Student: The target is a Phyllobacteriaceae protein annotated as "twin-arginine translocation pathway signal".

Target sequence: MSLALSRRSFLASASAAAVVATMPAGGAALAASPASAPAAVLPAFVVGTPGEYDWHAYVAENAEQAFRMWVQDRGDDECEFDPEFVTRMPAWDGRDPDTIRPADWLRADLGHCCERCGYETHSDSGAQIVAGEVVCEECLTFADRVLCDPEDALDDLINRIADEGEEDTREWLEGAGHWRLAEADLWPKALAAVAAGDAA

Starting nanobody, numbered sequentially along the chain: EVQLVESGGGLVQPGGSLTLSCAASGFTYRILYMAWYRQAPGKKRELVAGVLISGSHGYMDSVKGRFTISRDNAKNSVYLQMNSLRAEDTAVYYCAAEVPDSSANLDLYWGQGTLVTVSS

The predicted pose of the binder on its target:
Amino acid sequence: MSLALSRRSFLASASAAAVVATMPAGGAALAASPASAPAAVLPAFVVGTPGEYDWHAYVAENAEQAFRMWVQDRGDDECEFDPEFVTRMPAWDGRDPDTIRPADWLRADLGHCCERCGYETHSDSGAQIVAGEVVCEECLTFADRVLCDPEDALDDLINRIADEGEEDTREWLEGAGHWRLAEADLWPKALAAVAAGDAA
Amino acid sequence: EVQLVESGGGLVQPGGSLTLSCAASGFTYRILYMAWYRQAPGKKRELVAGVLISGSHGYMDSVKGRFTISRDNAKNSVYLQMNSLRAEDTAVYYCAAEVPDSSANLDLYWGQGTLVTVSS
Repeated sequence: MSLALSRRSFLASASAAAVVATMPAGGAALAASPASAPAAVLPAFVVGTPGEYDWHAYVAENAEQAFRMWVQDRGDDECEFDPEFVTRMPAWDGRDPDTIRPADWLRADLGHCCERCGYETHSDSGAQIVAGEVVCEECLTFADRVLCDPEDALDDLINRIADEGEEDTREWLEGAGHWRLAEADLWPKALAAVAAGDAA
Repeated sequence: EVQLVESGGGLVQPGGSLTLSCAASGFTYRILYMAWYRQAPGKKRELVAGVLISGSHGYMDSVKGRFTISRDNAKNSVYLQMNSLRAEDTAVYYCAAEVPDSSANLDLYWGQGTLVTVSS
């Protein structure tokens, strides 16, 4: 149930889940803008229940309008505006909410569900973006690290060799099918670094 | 229809040079690792040089300073510049590529091989 909707809501407090709103319904804001006037750049907001994981992104003229859009999307009865539900997201101003990807949430230092295990993760808990997908630290493979950050992949090898030994680390790479990614360059560098006492 | 197509092998005198090329086609995902391996008659296939998508690269000891690996990510191609060739470099040279599939598992692909003969 909530896991099936994890892409839409899964964060506490000022953090947010990715989602979609087109142009806000500006009922009371029907100022007579002539057809020749440029479209206003609408502010972006994240709306959701504090302490819950039901947050979504909206572009709206103001926080109250964004809140009403969120209430409407949920199919809830009308409720009073509560500013604690709404967080301003200036980095997304004028963006089509349909273009806001899980990676954008992570880049904004917000949480998102890991695309592999479905559990919540955050950038400061080691999540990375792998091929446009959010992946938590526990789901990151050596191949993912090579793709995303070769220096981190090297550091991971150095620490594993120092902690677990050369033979066990080699077996781990071979068991995962990742040995060839390390063989030519990262493995010799990691061995040299461990021999020099560079494990961190 | 994934393909790795090697070229550039041939007969050369000791001290000579050759450039091997390998072009990859038909891949849906980015190629994380491209490499050259070689196999002399009666011997196991061995890594010669490899290069990651980042440009990070390495060589077996016996070819350091003589061989240079490079890759062109836009063309999905890898090259091996072989200089100061020696008789012991005689082998069939194979291009290899490691590519993630849709499940993030790695698949290994091989070319058909190109023969390099170093003989006076």

Tutor: Every structure and effect on binding here is computed, not measured.

Student: Is the binder weaker or stronger with L108S, in CDR3?

Tutor: Stronger, by prediction. The starting nanobody has no reliable placement on the target, whereas this variant docks with S108 hydrogen-bonded to target R180. A small hydroxyl probably suits that charged neighbor better than leucine does. This becomes the best design so far.

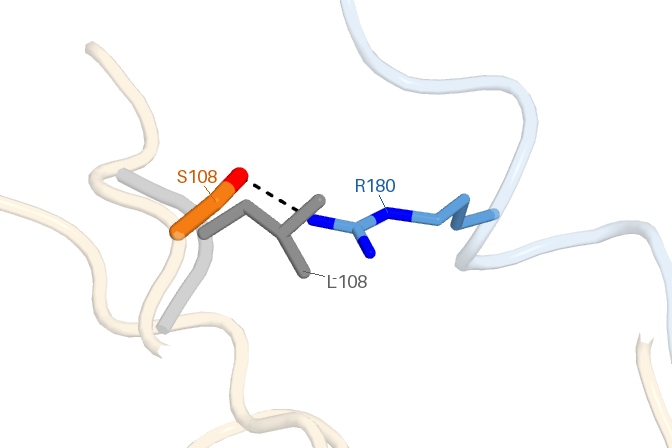
L108S beside target R180, with the old side chain gray, the new one orange and target residues blue. Each close-up shows one of several predicted models, with close polar atoms joined by dashes; a bond that most other predictions lack is treated as absent in the text.

Student: Choose a label for G50I with S56R, both in CDR2: beneficial, detrimental or neutral.

Tutor: Strongly detrimental, the model predicts. Beforehand, G50 grazes target A184 and S56 hydrogen-bonds to target D185; afterwards, no dependable pose emerges. Isoleucine may crowd the interface, or arginine may fit poorly, but their effects can't be separated. Neither is kept.

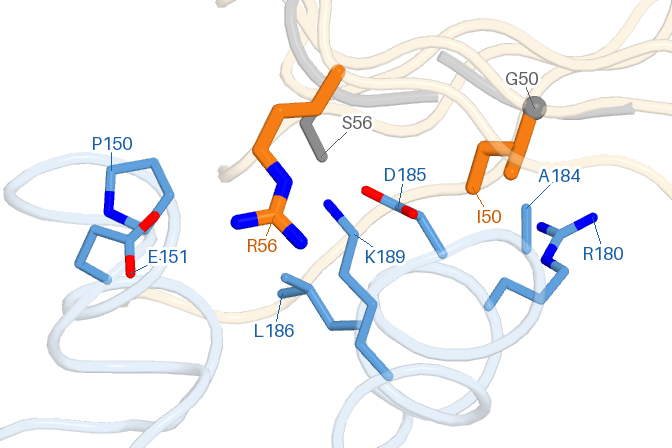
S56R and G50I laid onto the earlier pose, near target A184 and D185.

Student: Is binding lost with S56H and Y59V in CDR2, plus E98W in CDR3?

Tutor: No, a large gain is predicted. Position 56 trades its hydrogen bond to target D185 for one to E151, and its new ring rests against target P150. Position 59 only brushes target A184 either way. W98 still lies against target R180 but gives up glutamate's salt bridge and its contact with target L181, while binder W110 leaves R180. Histidine's added packing plausibly helps, though this step can't assign credit. All three carry forward.

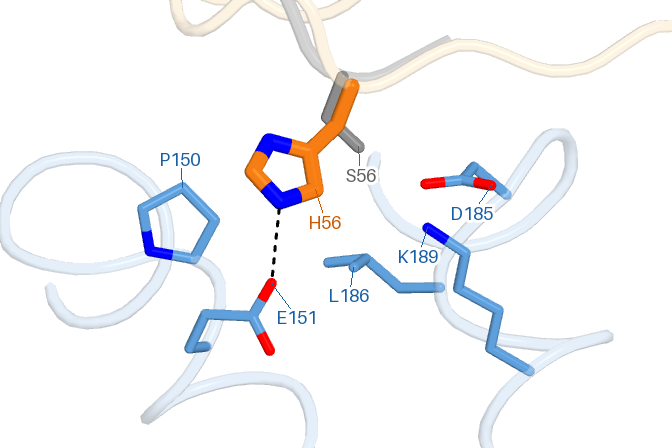
S56H with target P150, E151 and D185.

Student: Suppose we add H57T and G58N in CDR2 and A104G in CDR3. Gain, loss or no real change?

Tutor: A large predicted loss. The original residues make only glancing contacts with the target: H57 with D185, G58 with A184 and D185, and A104 with R116. That hardly explains why the variant can't be placed reliably. Perhaps position 58 lacks room for asparagine. The best design so far stands.

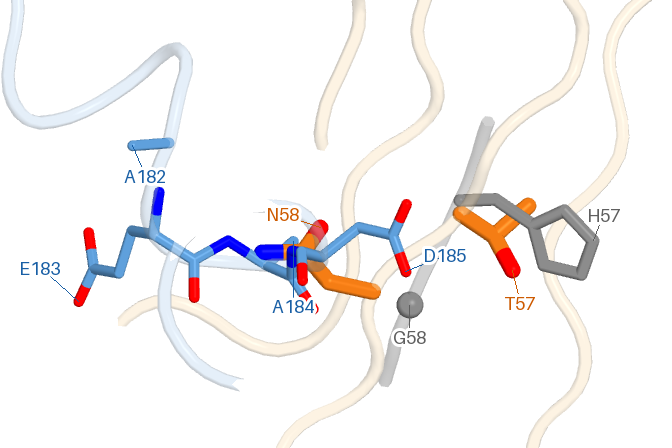
G58N and H57T superimposed on the earlier pose, beside target A184 and D185.

Student: Where does the reversal H56S belong: stronger binder, weaker binder or no change?

Tutor: Weaker binder, as modelled. Serine recovers the hydrogen bond to target D185, and binder H57 adds a backbone bond there, but the contacts with target P150 and E151 vanish. This step isolates position 56, and suggests that a ring able both to pack and to hydrogen-bond is worth more than the bonds to D185. H56 stays.

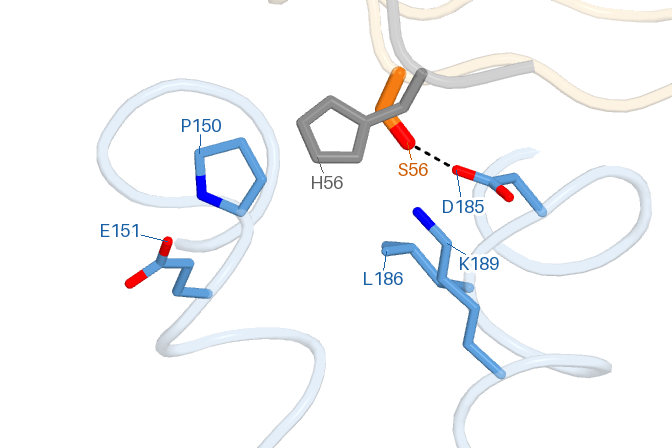
H56S among target P150, E151 and D185.

Student: Weaker or stronger with W98E and P100L, both in CDR3?

Tutor: Stronger, in the prediction. Tryptophan only packs against target R180; glutamate also pairs with its charge and reaches target L181. L100 skims target V130 and L147, where proline has no lasting contact. Binder Y29 now settles against target A131 and L147 and hydrogen-bonds to the A131 backbone, although binder Y33 loses its bond to the target backbone at R180. The salt bridge, a repositioned loop or both could be responsible. Both substitutions join the best design so far.

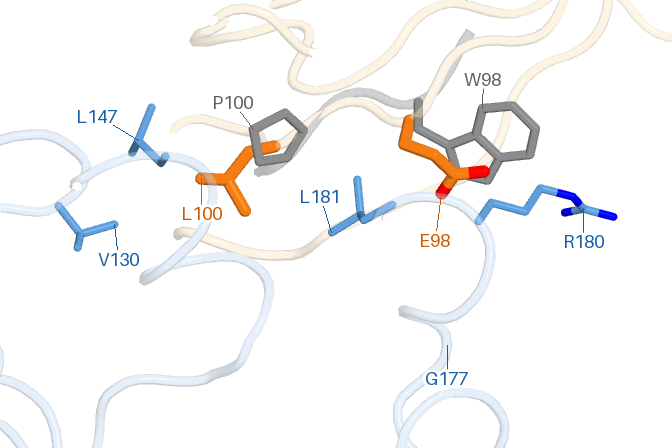
W98E and P100L with target V130, L147, R180 and L181.

Student: Are Y29H in CDR1 and G58A in CDR2 together beneficial, detrimental or neutral?

Tutor: Detrimental to predicted binding. H29 keeps none of tyrosine's hold on target A131 and L147, perhaps because it is shorter. A58 sits more closely against target D185 than glycine does. Binder L32 and L100 pick up target V146 and A143 respectively, while binder L52 loses target L181. The gains apparently don't cover the losses, and the pair is dropped.

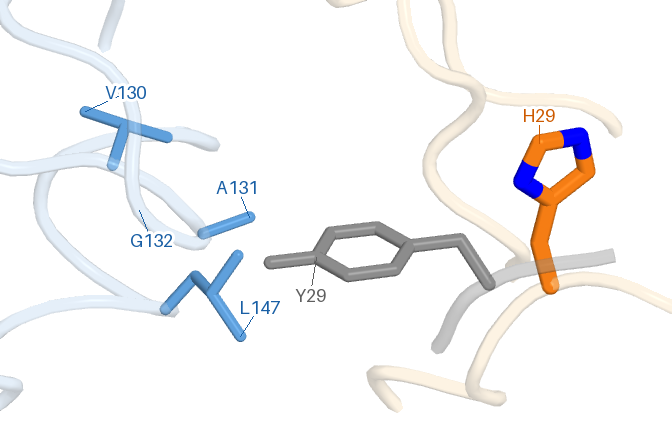
Y29H near target A131 and L147.

Student: Does L32M, in CDR1, cost any binding?

Tutor: No, predicted binding is preserved. Leucine lies against target A143, L147 and L181; methionine keeps the last two and swaps A143 for V146. Binder Y33 shifts from target L181 to E183, and binder M60 leaves target A184. This nonpolar patch seems to accept either hydrophobic side chain. L32 remains.

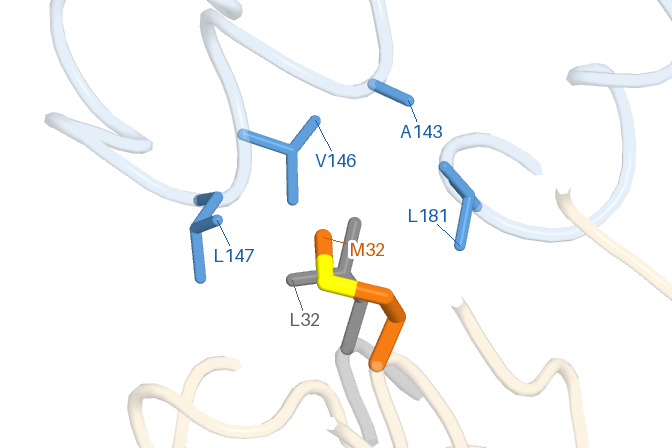
L32M against target A143, V146, L147 and L181.

Student: Say we combine Y29F, H56S and A104G, one in each CDR. Gain, loss or no real change?

Tutor: A computed loss. F29 still touches target A131, but lacks the hydroxyl for the backbone bond and loses target L147. S56 again exchanges target P150 and E151 for D185, and G104 gives up faint contacts with target R116 and V130. Since H56S is unfavorable alone, the other two can't be judged here. None is kept.

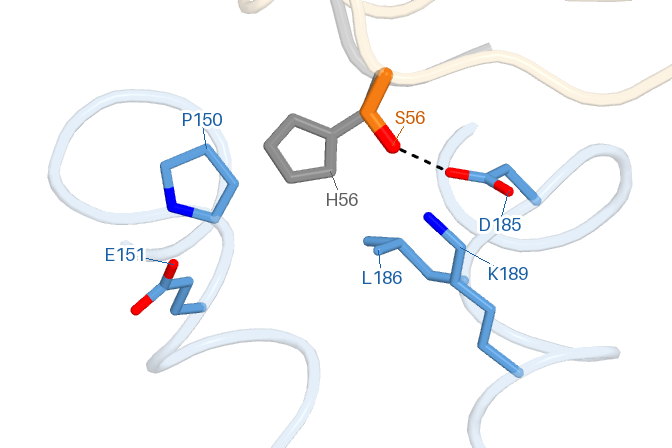
H56S beside target P150, E151 and D185.

Student: Sort Y33L in CDR1 with E98D in CDR3: stronger binder, weaker binder or no change.

Tutor: No real change is expected. L33 retains target R180 and L181 but not A184. The shorter D98 keeps the salt bridge to R180 without glutamate's packing. Binder Y29 loses its contacts, while binder L32, Y37 and L100 gain target V146, R180 and A143 respectively. Keeping the charge and adding packing elsewhere may balance the losses. The best design so far is unchanged.

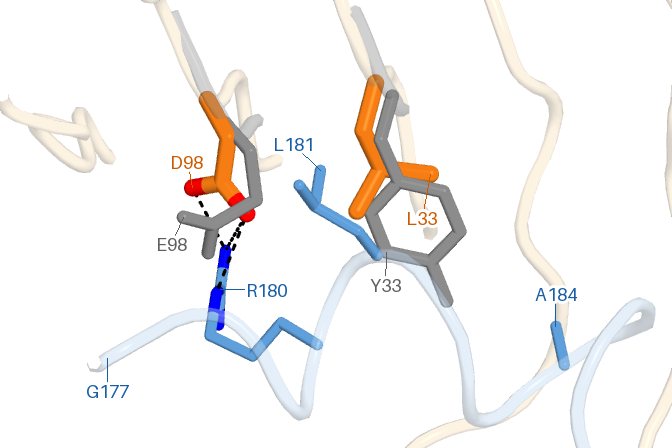
Y33L and E98D with target R180, L181 and A184.

Student: Is it weaker or stronger with Y29S in CDR1 and H57T in CDR2?

Tutor: Weaker, the model says. Serine has a hydroxyl but makes none of tyrosine's contacts with target A131 and L147. Position 57 skims target D185 either way. Binder L32 gains target V146, and binder L52 loses target L181. The missing ring is the likelier cause, though it isn't isolated. Both are set aside.

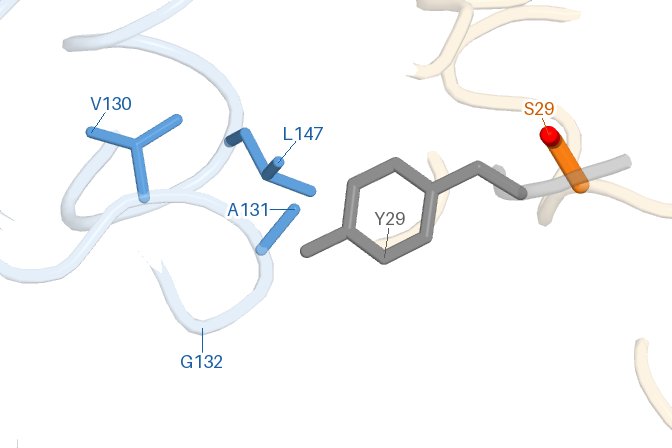
Y29S near target A131 and L147.

Student: Which label fits L32D and Y33F in CDR1 with S54G in CDR2: beneficial, detrimental or neutral?

Tutor: Severely detrimental, as computed. In the best design so far, L32 meets target A143, L147 and L181, Y33 meets target R180, L181 and A184, and S54 meets target P150. The variant has no trustworthy pose. Burying aspartate's charge in a nonpolar patch is my main suspect, but the others may contribute. None carries forward.

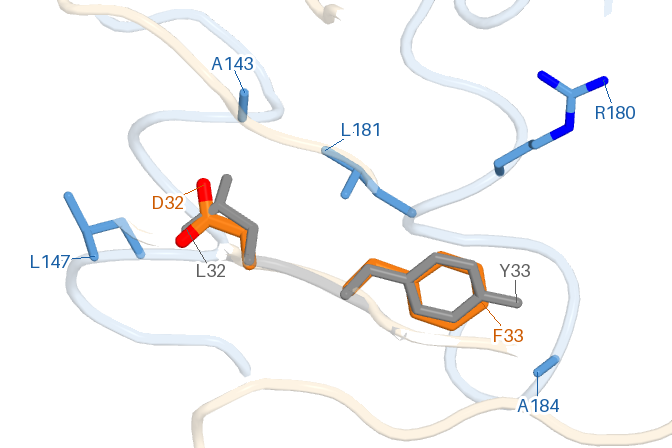
L32D and Y33F overlaid on the earlier pose, with target A143, L147, R180 and L181.

Student: Is binding lost with Y33L in CDR1 and H57S in CDR2?

Tutor: No, it's predicted to hold. L33 keeps target R180 while losing L181 and A184, and S57 brushes target D185 as histidine does. Position 33 apparently doesn't require an aromatic ring. With no clear advantage, the pair isn't adopted.

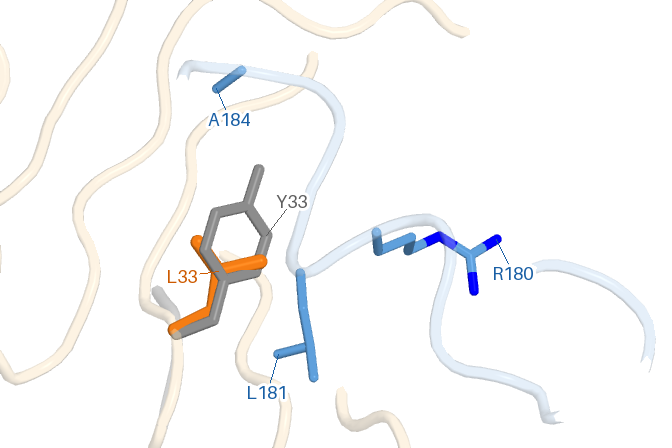
Y33L beside target R180, L181 and A184.

Student: Imagine L52V in CDR2 with S102L in CDR3. Gain, loss or no real change?

Tutor: A loss in modelled binding. L52 spans target V146, L181 and L186, whereas valine reaches only V146. Position 102 just grazes target A131 in both forms, and binder Y33 gains a hydrogen bond to the target backbone at R180. The shorter valine probably leaves the hydrophobic patch underfilled. L52 and S102 stay.

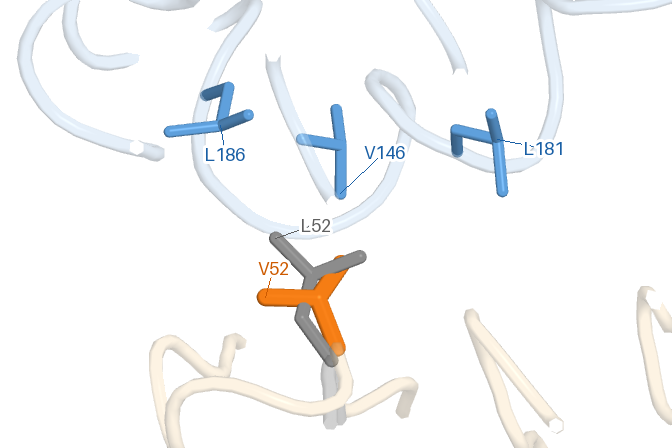
L52V with target V146, L181 and L186.

Student: Which bin takes Y33T in CDR1 with L52F in CDR2: stronger binder, weaker binder or no change?

Tutor: A much weaker binder, by prediction. No reliable pose remains, so I can only reason from the earlier contacts. Phenylalanine may be too bulky for leucine's place among target V146, L181 and L186, and threonine may cover too little of target R180, L181 and A184. Both are dropped.

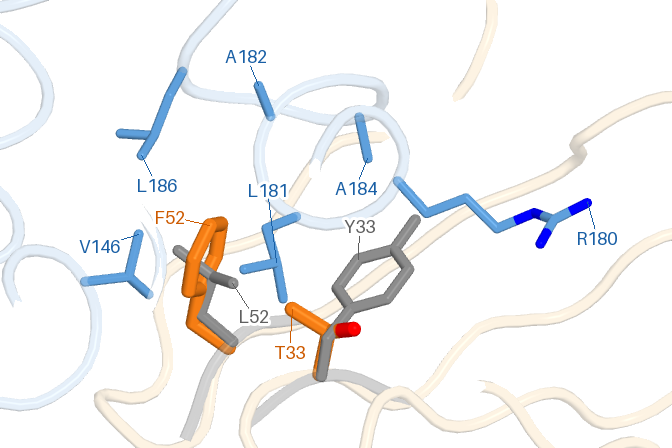
L52F and Y33T laid onto the earlier pose, near target V146, R180, L181 and L186.

Student: Weaker or stronger with L32G and Y33R in CDR1, plus L52V in CDR2?

Tutor: Far weaker, in the model. All three original side chains touch target L181, and the variant can't be docked with confidence. Glycine and valine remove nonpolar surface, while arginine would put a positive charge near target R180. Any of these could matter, and the best design so far stands.

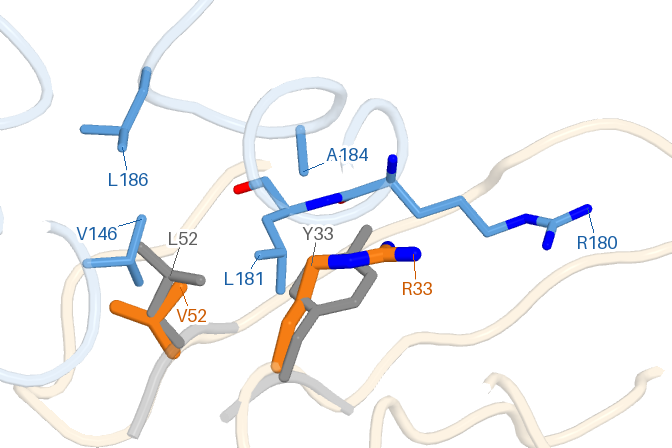
Y33R and L52V superimposed on the earlier pose, with target V146, R180, L181 and L186.

Student: Is H57N, in CDR2, beneficial, detrimental or neutral?

Tutor: Neutral for predicted binding. Both side chains only skim target D185, so there is probably little to gain or lose. H57 stays.

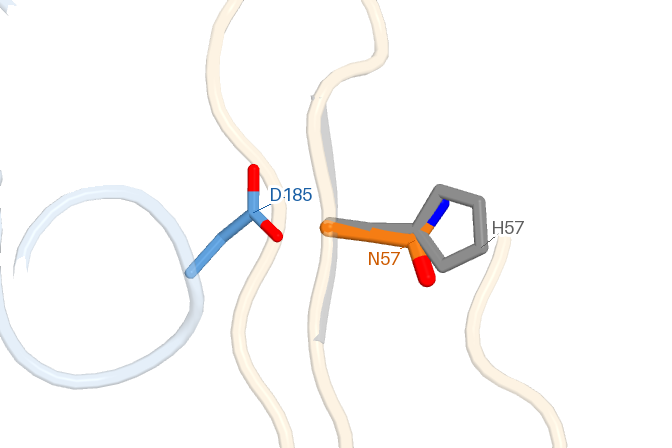
H57N beside target D185.

Student: Which design ranks best overall?

Tutor: The one carrying S56H, Y59V, P100L and L108S, with E98 as in the starting sequence. It has a confidently modelled interface and is predicted to bind far better than the start.

Its sequence: EVQLVESGGGLVQPGGSLTLSCAASGFTYRILYMAWYRQAPGKKRELVAGVLISGHHGVMDSVKGRFTISRDNAKNSVYLQMNSLRAEDTAVYYCAAEVLDSSANLDSYWGQGTLVTVSS

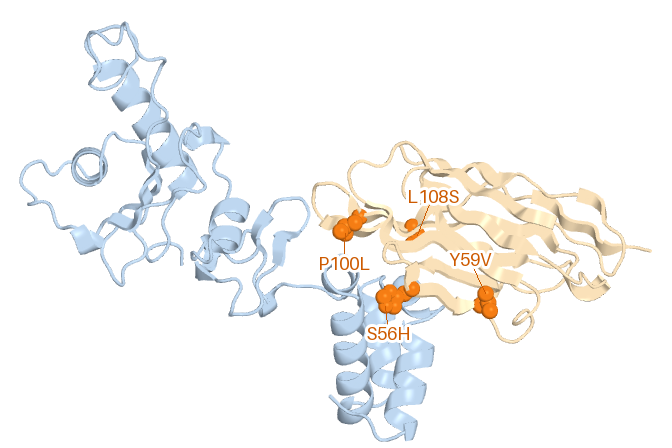
The whole final complex, with the target pale blue, the binder pale orange and side chains that differ from the start as orange spheres.

Student: What does this target want from a binder?

Tutor: The predictions favor medium-sized hydrophobic side chains against the target's helical patch of A143, V146, L147, L181 and L186: leucine or methionine at binder position 32, and leucine at 52. Around target R180, they favor an acidic residue at binder position 98, serine over leucine at 108, and tyrosine or leucine at 33. They also favor binder H56 against target P150 and E151, and probably binder Y29 against target A131 and L147. Binder position 57 tolerates asparagine or serine.

They argue against serine at 56. They also disfavor charge or glycine at 32, arginine or threonine at 33, valine or phenylalanine at 52, and replacing the binder's glycines at 50 and 58, though each of those warnings rests on combined substitutions.